# Side-chain chemistry at a minibinder interface with a TonB C-terminal domain

An exposed β-sheet poses an awkward chemical problem. It offers a binder aromatic surface to cover, but sets it among arginines and polar groups that are costly to remove from water without a replacement partner. Such a site, bordered by loops and helices, was examined here on a TonB C-terminal domain-containing protein from Dokdonia, using an 89-residue helical minibinder.

Target sequence: MRYLLLSLVCACTFFSQSAHGQTKKDISFTIVDTPPRYPGCKGANSNFLKECFRNKVESLIANNFNFKQFEALLPKGNHRVFVQLRILEDGTYDQLSARTPYKSVEKETLNVLSKLPRFEGAMHNDKPRNALFATAFTVVVNEGITATEDDKN

Starting binder: MYEELKEEMRFFISGNEKLNADGIVRFMLSLVKEASGGDKEKGFKIIEDILKDLLEEFEKKGKKENVEYAKENLEILKQIRKMSKRFKI

This is the structural model for those sequences.
Amino acid sequence: MRYLLLSLVCACTFFSQSAHGQTKKDISFTIVDTPPRYPGCKGANSNFLKECFRNKVESLIANNFNFKQFEALLPKGNHRVFVQLRILEDGTYDQLSARTPYKSVEKETLNVLSKLPRFEGAMHNDKPRNALFATAFTVVVNEGITATEDDKN
Amino acid sequence: MYEELKEEMRFFISGNEKLNADGIVRFMLSLVKEASGGDKEKGFKIIEDILKDLLEEFEKKGKKENVEYAKENLEILKQIRKMSKRFKI
């Protein structure tokens, strides 16, 4: 329930519209009427479908990302990685990006996300729309090392 | 820690590739949650203070594009904070 309230607070239709007034087709995943559908996400409830989509992406990362290698590559700490992509009306996607200070983490993240399936496209005001999606995850490093300059973005 | 969060925020705000509209909201909420330690208002204040520090830094260095993007992030954070209070009250 608290996460549903935070999702509703994050339904910043105002911010998405203001920030991207130049492309009328692209809309934030958070505010869209019917989000893209990840395969296996069922039903018609928009908020459930948004959470299901996010959970599917996070599970793909959790199941396929090699977290253990980063004890030898990253400094100790919690390393937040942002994933973003644009989901097109036909359910394909482009603009896949992993935002992180570390090239090694970016590479591993993009390799994992190459396994994303084709989606069903989003709908807003009864019209197909491109949807901008983002999520994050954390690489926890318990001992770590000093990262090399070649690995820094 | 304040300086670690500030370095992370500097990376995302000053980078050549910007977060998309959905990414900014997710970024802000993630940072607030990390900074909160169970006190959401404390988290918002810490992230606002860091963002104001970075804004000042970019202004002094004449980084106009970074200034504009930092202002956008700060405005979004303030709106999220305002809505958060409404639902908590």
């Amino acid at each position: 329930m608290r996460y549903l309230l935070l999702s509703l607070v994050c339904a910043c239709t105002f911010f998405s519209q203001s920030a991207h007034g130049q492309t009328k087709k692209d809309i934030s995943f958070t505010i869209v009427d019917t989000p893209p559908r990840y395969p296996g996400c069922k039903g018609a409830n928009s908020n459930f479908l948004k959470e299901c989509f996010r959970n599917k992406v996070e599970s793909l990362i959790a199941n396929n990302f090699n977290f253990k290698q980063f004890e030898a590559l990253l400094p100790k700490g919690n390393h937040r990685v942002f994933v973003q992509l644009r989901i097109l009306e036909d359910g394909t996607y482009d603009q896949l990006s992993a935002r992180t200070p570390y090239k090694s983490v970016e590479k591993e993240t993009l390799n994992v996300l190459s396994k994303l399936p084709r989606f069903e496209g989003a709908m807003h005001n009864d019209k197909p729309r491109n949807a901008l999606f983002a999520t994050a995850f954390t690489v926890v490093v318990n001992e770590g090392i000093t990262a090399t300059e070649d690995d820094k973005n | 820690m304040y300086e670690e969060l500030k370095e992370e925020m500097r990376f995302f705000i000053s980078g050549n590739e910007k977060l998309n509209a959905d990414g900014i909201v997710r970024f802000m909420l993630s940072l607030v949650k990390e900074a909160s330690g169970g006190d959401k208002e404390k988290g918002f204040k810490i992230i606002e203070d860091i963002l104001k520090d970075l804004l000042e830094e970019f202004e002094k260095k004449g980084k106009k594009e970074n200034v504009e993007y930092a202002k956008e992030n700060l405005e979004i954070l303030k709106q999220i904070r305002k809505m958060s209070k409404r639902f908590k009250i």

All structures and outcomes were computed, and no affinity was measured. Each mutant carried substitutions in the binder alone and was compared with the parent, the best design up to that point.

## 1. Positions 29 and 72

Leucine 29 was changed to alanine and glutamate 72 to aspartate. Neither original residue had steady contact with the target. The predicted consequence was that binding held, and the parent was retained.

The new residues also stayed clear, although the pose shifted and binder Arg26 lost its hydrogen bond to target Thr30. Distance from the interface probably explained the tolerance.

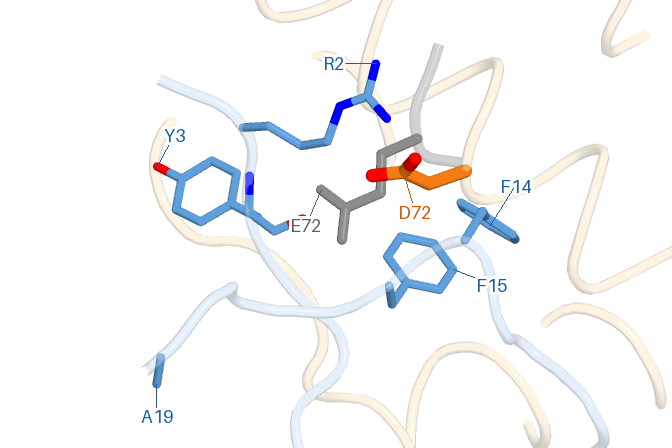
Glutamate 72 to aspartate, with the old side chain gray, the new one orange, and target residues including Arg2, Tyr3 and Phe14 blue. Each close-up shows one of several predicted models, with close polar atoms joined by dashes; the discussion ignores those that don't recur across predictions.

## 2. Positions 18, 19 and 20

Lysine 18 was changed to arginine, leucine 19 to proline and asparagine 20 to leucine. In this loop, Lys18 and Asn20 made backbone hydrogen bonds to target Gln84, and Leu19 lay against target Arg99. Asn20 also touched target Leu132 and bonded to the Phe133 backbone. The mutant seemed binding-neutral in the model, so the parent stood.

Arg18 only grazed the target, Pro19 met target Phe82 and Arg99, and Leu20 kept the backbone bond while reaching target Ala134. New packing may have offset the lost hydrogen bonds.

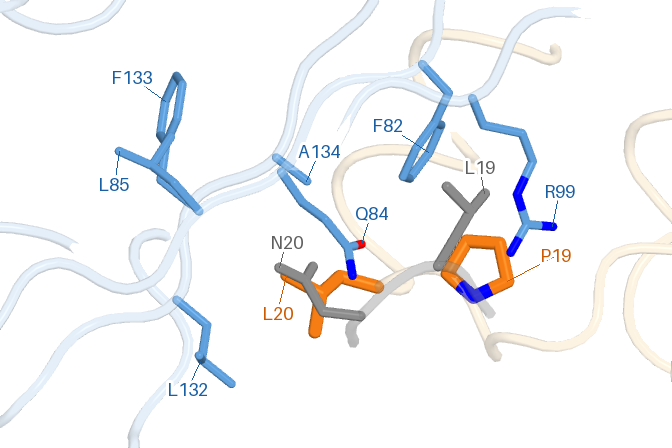
Asparagine 20 to leucine and leucine 19 to proline, beside target Phe82, Gln84, Arg99 and Leu132.

## 3. Positions 19, 20 and 27

This mutant combined leucine 19 to glutamine, asparagine 20 to tryptophan and phenylalanine 27 to aspartate. The old residues met target Arg99, Gln84 and Phe82, respectively. The computed verdict was strongly detrimental.

No reliable complex emerged. Replacing an aromatic contact with a carboxylate was a plausible cause, since burying charge is expensive, but the two loop substitutions could also have contributed.

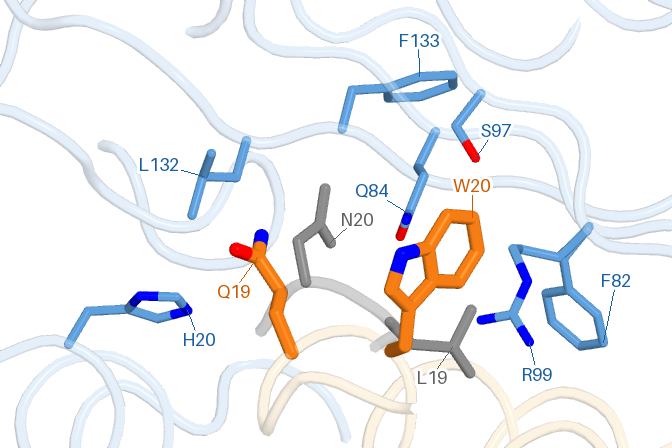
Asparagine 20 to tryptophan and leucine 19 to glutamine, laid onto the parent's pose near target Phe82, Gln84 and Arg99.

## 4. Positions 5, 20 and 29

Leucine 5 was changed to alanine, asparagine 20 to phenylalanine and leucine 29 to lysine. Only Asn20 had engaged the target steadily, at Gln84, Leu132 and Phe133. Predicted binding worsened greatly.

Phe20 extended to target Leu85 and Arg86, while binder Asp22 lost contacts with target Phe133 and Ala134. The ring may have displaced its neighbour, though removing two leucines could also have unsettled the binder's fold.

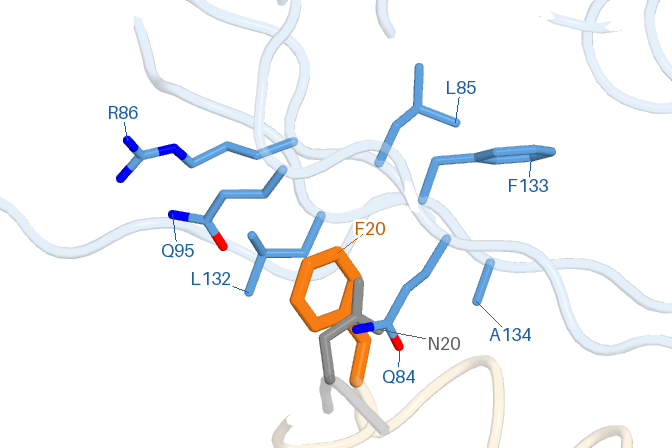
Asparagine 20 to phenylalanine, among target Gln84, Leu85, Arg86 and Leu132.

## 5. Positions 26 and 31

Arginine 26 was changed to glutamate and leucine 31 to methionine. Arg26 hydrogen-bonded to target Thr30 but lay near the like charge of target Arg54, and Leu31 only brushed target Arg80. The pair appeared to help modelled binding, and this mutant became the parent.

Glu26 formed salt bridges with target Arg2 and Arg54 and touched Phe82 and Thr135, while Met31 settled against target Arg80. Relief of repulsion and the reach of a flexible methionine were both credible explanations.

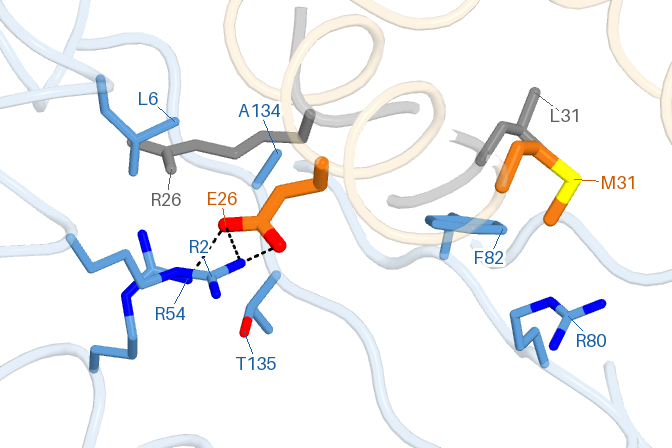
Arginine 26 to glutamate and leucine 31 to methionine, with target Arg2, Arg54, Arg80 and Phe82.

## 6. Positions 12, 26 and 34

The substitutions were phenylalanine 12 to leucine, glutamate 26 to lysine and glutamate 34 to aspartate. Phe12 rested on target Phe82 and Arg99, Glu26 paired with target Arg2 and Arg54, and Glu34 with target Arg80. The predicted verdict was beneficial, and all three were carried forward.

Leu12 kept the packing and added a backbone bond to target Arg99, and Asp34 preserved the salt bridge. Lys26 bonded to the backbone of target Ala134, and binder residues 20 and 22 regained contacts with target Phe133. Position 26 evidently did not require a negative charge, and the gain may have come from the overall reseating.

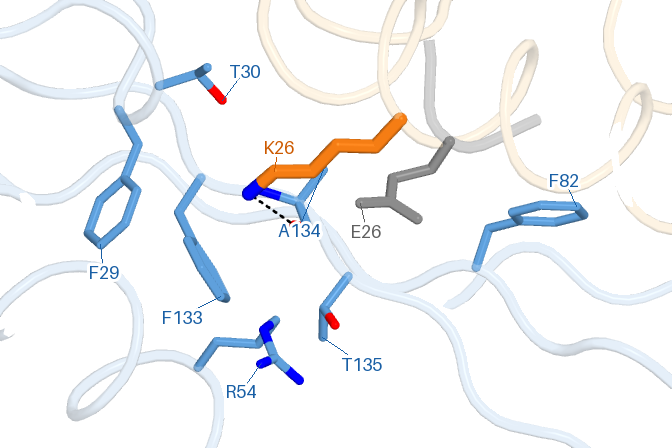
Glutamate 26 to lysine, near target Thr30, Arg54 and Ala134.

## 7. Positions 8, 12 and 17

Glutamate 8 was changed to glutamine, leucine 12 to valine and glutamate 17 to glutamine. Glu8 formed a salt bridge with target Arg80, Leu12 covered target Phe82 and Arg99, and Glu17 bonded to target Ser97 and Arg99. Binding was predicted to worsen, and the parent was kept.

Gln8 and Val12 made no lasting contact, Gln17 scarcely reached target Arg99, and binder Phe11 left target residues 99 to 101. Neutralizing two acids and shortening the leucine probably released the first helix.

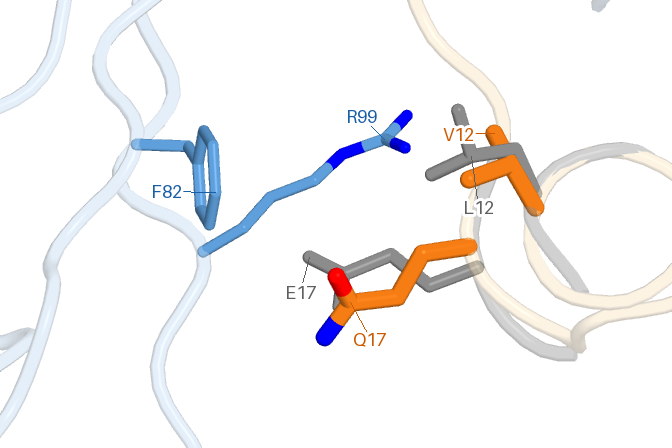
Glutamate 17 to glutamine and leucine 12 to valine, with the parent laid onto the new pose beside target Phe82 and Arg99.

## 8. Positions 12, 17 and 18

Leucine 12 was changed to tyrosine, and both glutamate 17 and lysine 18 to leucine. Leu12 and Glu17 both engaged target Arg99, whereas Lys18 had only marginal contact. In the model, these changes seemed to hurt binding badly.

Tyr12 bonded to the backbone of target Arg80 and Arg99, but Leu17 kept only packing and Leu18 had no steady partner. Binder residues 20 and 22 also lost contacts. Removing the loop's polar groups may have outweighed anything the tyrosine added.

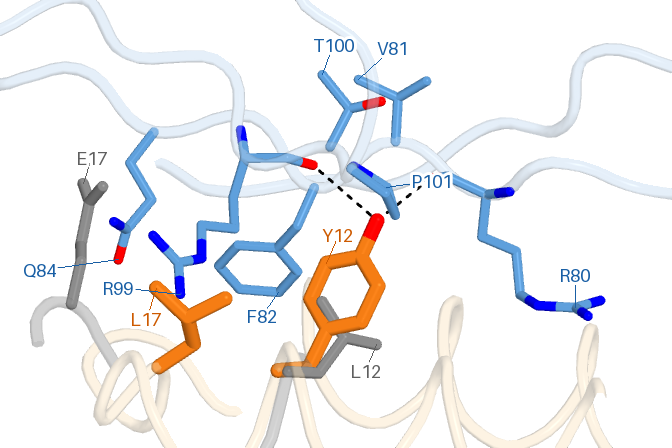
Leucine 12 to tyrosine and glutamate 17 to leucine, with the parent laid onto the new pose near target Arg80, Phe82 and Arg99.

## 9. Positions 18, 27 and 31

This mutant carried lysine 18 to arginine, phenylalanine 27 to aspartate and methionine 31 to threonine. Lys18 and Met31 touched the target lightly, while Phe27 lay across target Phe82, Gln84 and residues 134 to 136. The computed effect was severely detrimental.

The binder could not be placed with confidence. Arg18 had been tolerated in mutant 2, whereas Asp27 had accompanied the same collapse in mutant 3, which made loss of the ring the likeliest cause.

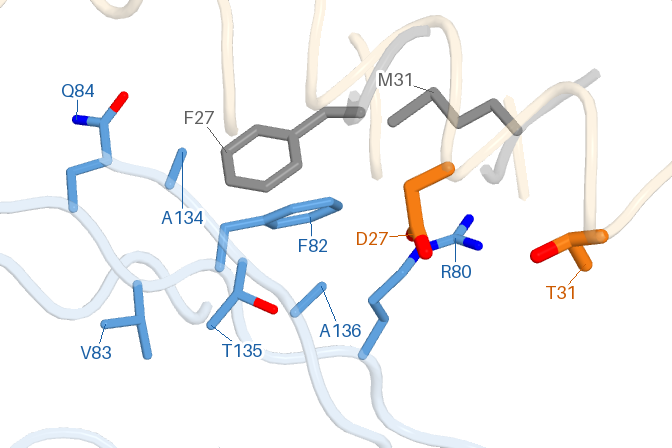
Phenylalanine 27 to aspartate and methionine 31 to threonine, laid onto the parent's pose at target Arg80, Phe82 and Ala136.

## 10. Positions 17, 20 and 22

Glutamate 17 was changed to tyrosine, asparagine 20 to aspartate and aspartate 22 to phenylalanine. Glu17 and Asn20 held the target's strands, and Asp22 hydrogen-bonded to target Ser28, Thr30 and Ala134. Predicted binding fell sharply.

No dependable pose was found. A phenyl ring cannot replace a carboxylate's hydrogen bonds, so position 22 was a reasonable suspect, although all three substitutions altered polar contacts.

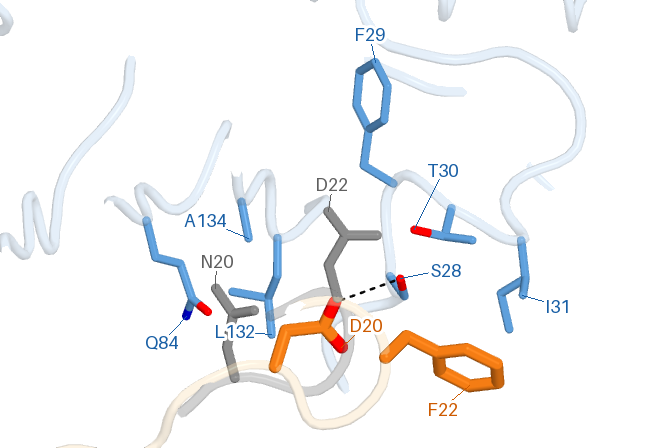
Aspartate 22 to phenylalanine and asparagine 20 to aspartate, with target Ser28, Thr30, Gln84 and Ala134.

## 11. Positions 23, 26 and 30

The substitutions were glycine 23 to glutamate, lysine 26 to methionine and serine 30 to threonine. Gly23 skimmed target Gln84 and Ala134, Lys26 bonded to the Ala134 backbone, and Ser30 bonded to target Arg80. The combination appeared to damage modelled binding heavily.

The complex was too uncertain to assign contacts. Glutamate may have found no room where glycine approached the sheet, and methionine could not reproduce the lysine's hydrogen bond.

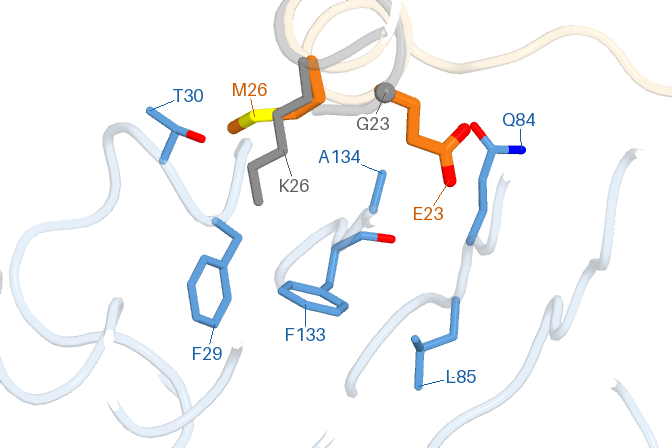
Lysine 26 to methionine and glycine 23 to glutamate, laid onto the parent's pose near target Thr30, Gln84 and Ala134.

## 12. Positions 4, 11 and 20

Glutamate 4 was changed to lysine, phenylalanine 11 to valine and asparagine 20 to glutamine. Glu4 had no steady partner, Phe11 covered target Arg99, Thr100 and Pro101, and Asn20 met target Gln84, Leu132 and Phe133. The predicted verdict was strongly beneficial, and this mutant became the parent.

Lys4 bonded to the backbone of target Asn78, despite the nearby positive charge of Arg80. Val11 kept the ring's partners, and Gln20 added packing with target Ala134. Binder Glu7 and Glu8 now reached target Pro101, suggesting that the smaller valine let the helix sit closer, although no substitution was tested alone.

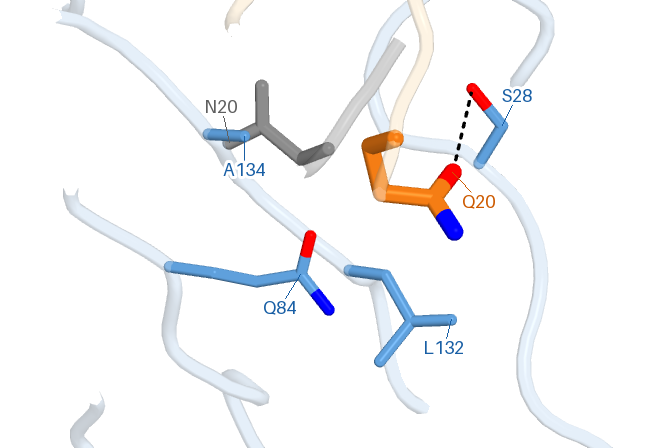
Asparagine 20 to glutamine, with the previous parent laid onto the new pose beside target Gln84, Leu132 and Ala134.

## 13. Positions 8, 19 and 20

Glutamate 8 was changed to glutamine, leucine 19 to alanine and glutamine 20 to leucine. Glu8 paired with target Arg80, Leu19 spanned target Phe82 and Arg99, and Gln20 met target Gln84, Leu132 and Ala134. Binding was computed to worsen markedly.

Leu20 preserved the contacts at its position. Gln8 still hydrogen-bonded to target Arg80 but lacked the salt bridge, Ala19 fell short of target Arg99, and binder Lys4 let go of target Asn78. Weaker engagement of the two arginines was the likely cost.

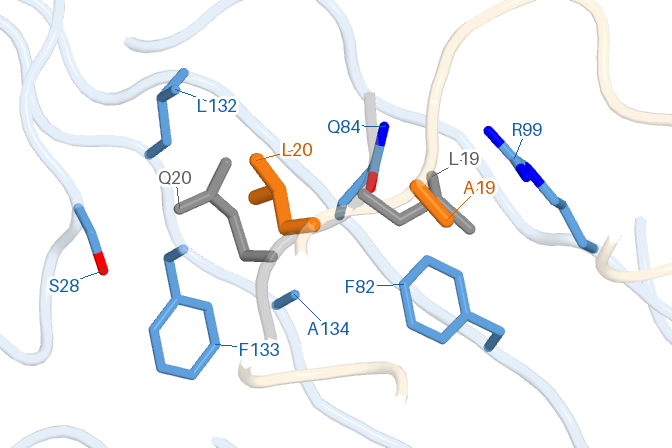
Glutamine 20 to leucine and leucine 19 to alanine, with target Phe82, Gln84, Arg99 and Leu132.

## 14. Positions 8 and 11

Glutamate 8 was changed to lysine and valine 11 to threonine. Glu8 held target Arg80 through both its side chain and its backbone, and Val11 rested on target residues 99 to 101. The pair seemed very harmful to predicted binding.

No trustworthy arrangement resulted. Lys8 presumably turned attraction to target Arg80 into repulsion, while threonine put a hydroxyl into a packing contact.

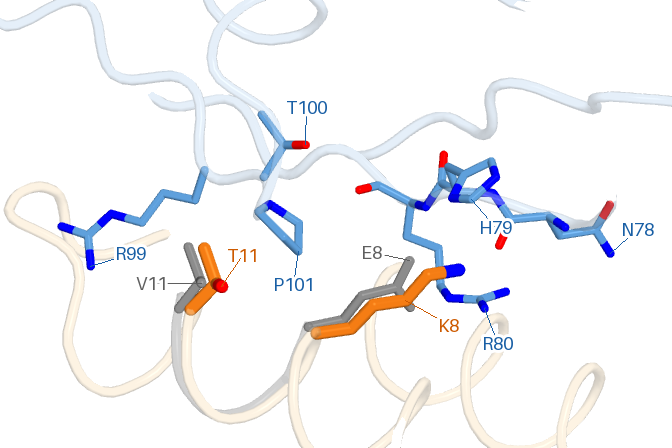
Glutamate 8 to lysine and valine 11 to threonine, laid onto the parent's pose near target Arg80, Arg99 and Pro101.

## 15. Positions 4 and 20

Lysine 4 was returned to glutamate, and glutamine 20 was changed to phenylalanine. Lys4 bonded to the backbone of target Asn78, and Gln20 lay against target Gln84, Leu132 and Ala134. The modelled verdict was detrimental, and the parent was retained.

Glu4 made no steady contact. Phe20 added packing with target Leu85 and Phe133, but binder Leu19 left target Arg99. Either the lost lysine bond or the ring's bulk could have been responsible.

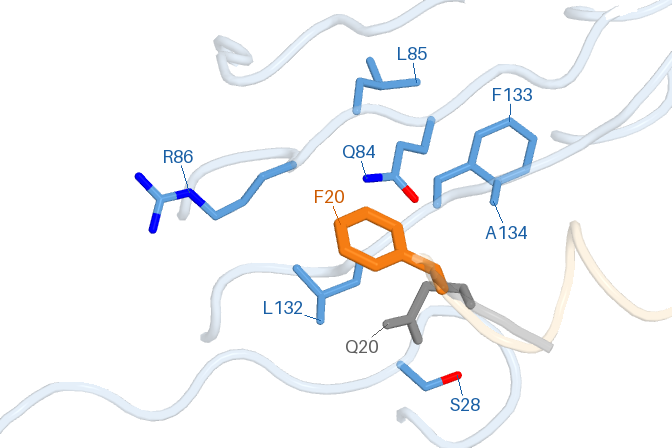
Glutamine 20 to phenylalanine, among target Gln84, Leu85, Leu132 and Phe133.

## The resulting design and the target's preferences

Mutant 12 was the best design overall, with a confidently modelled interface and predicted binding far better than at the start. It differed from the starting binder at Lys4, Val11, Leu12, Gln20, Lys26, Met31 and Asp34.

Final binder: MYEKLKEEMRVLISGNEKLQADGIVKFMLSMVKDASGGDKEKGFKIIEDILKDLLEEFEKKGKKENVEYAKENLEILKQIRKMSKRFKI

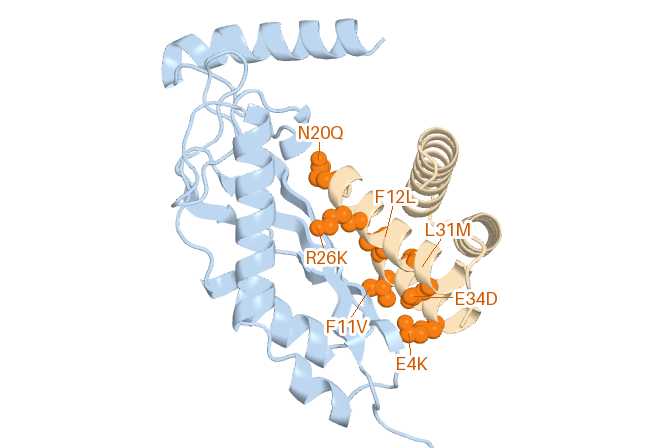
The final complex, with the target pale blue, the binder pale orange and the side chains that differ from the start as orange spheres.

Because substitutions came in groups, preferences at single positions remained inferences. The predictions favored nonpolar cover over the target's Phe82, supplied by binder Phe27, Leu12 and Leu19, with a compact Val11 against target Pro101 and Met31 along target Arg80. Around this patch they favored acids facing the target's arginines: Glu8 and Asp34 at Arg80, Glu17 at Arg99 and Asp22 at Arg54.

Polar binder residues completed the modelled interface. Lys4 reached target Asn78, Ser30 bonded to target Arg80, and Lys26 paired with target Glu58 and Thr135. Position 20 kept a backbone bond to target Gln84 and appeared to suit a medium-sized, uncharged side chain such as glutamine.

The predictions disfavored mutants that removed the acid at binder position 8, 17 or 22, put aspartate at 27, enlarged Gly23 or placed an aromatic ring at 20, even where that ring touched more of the target.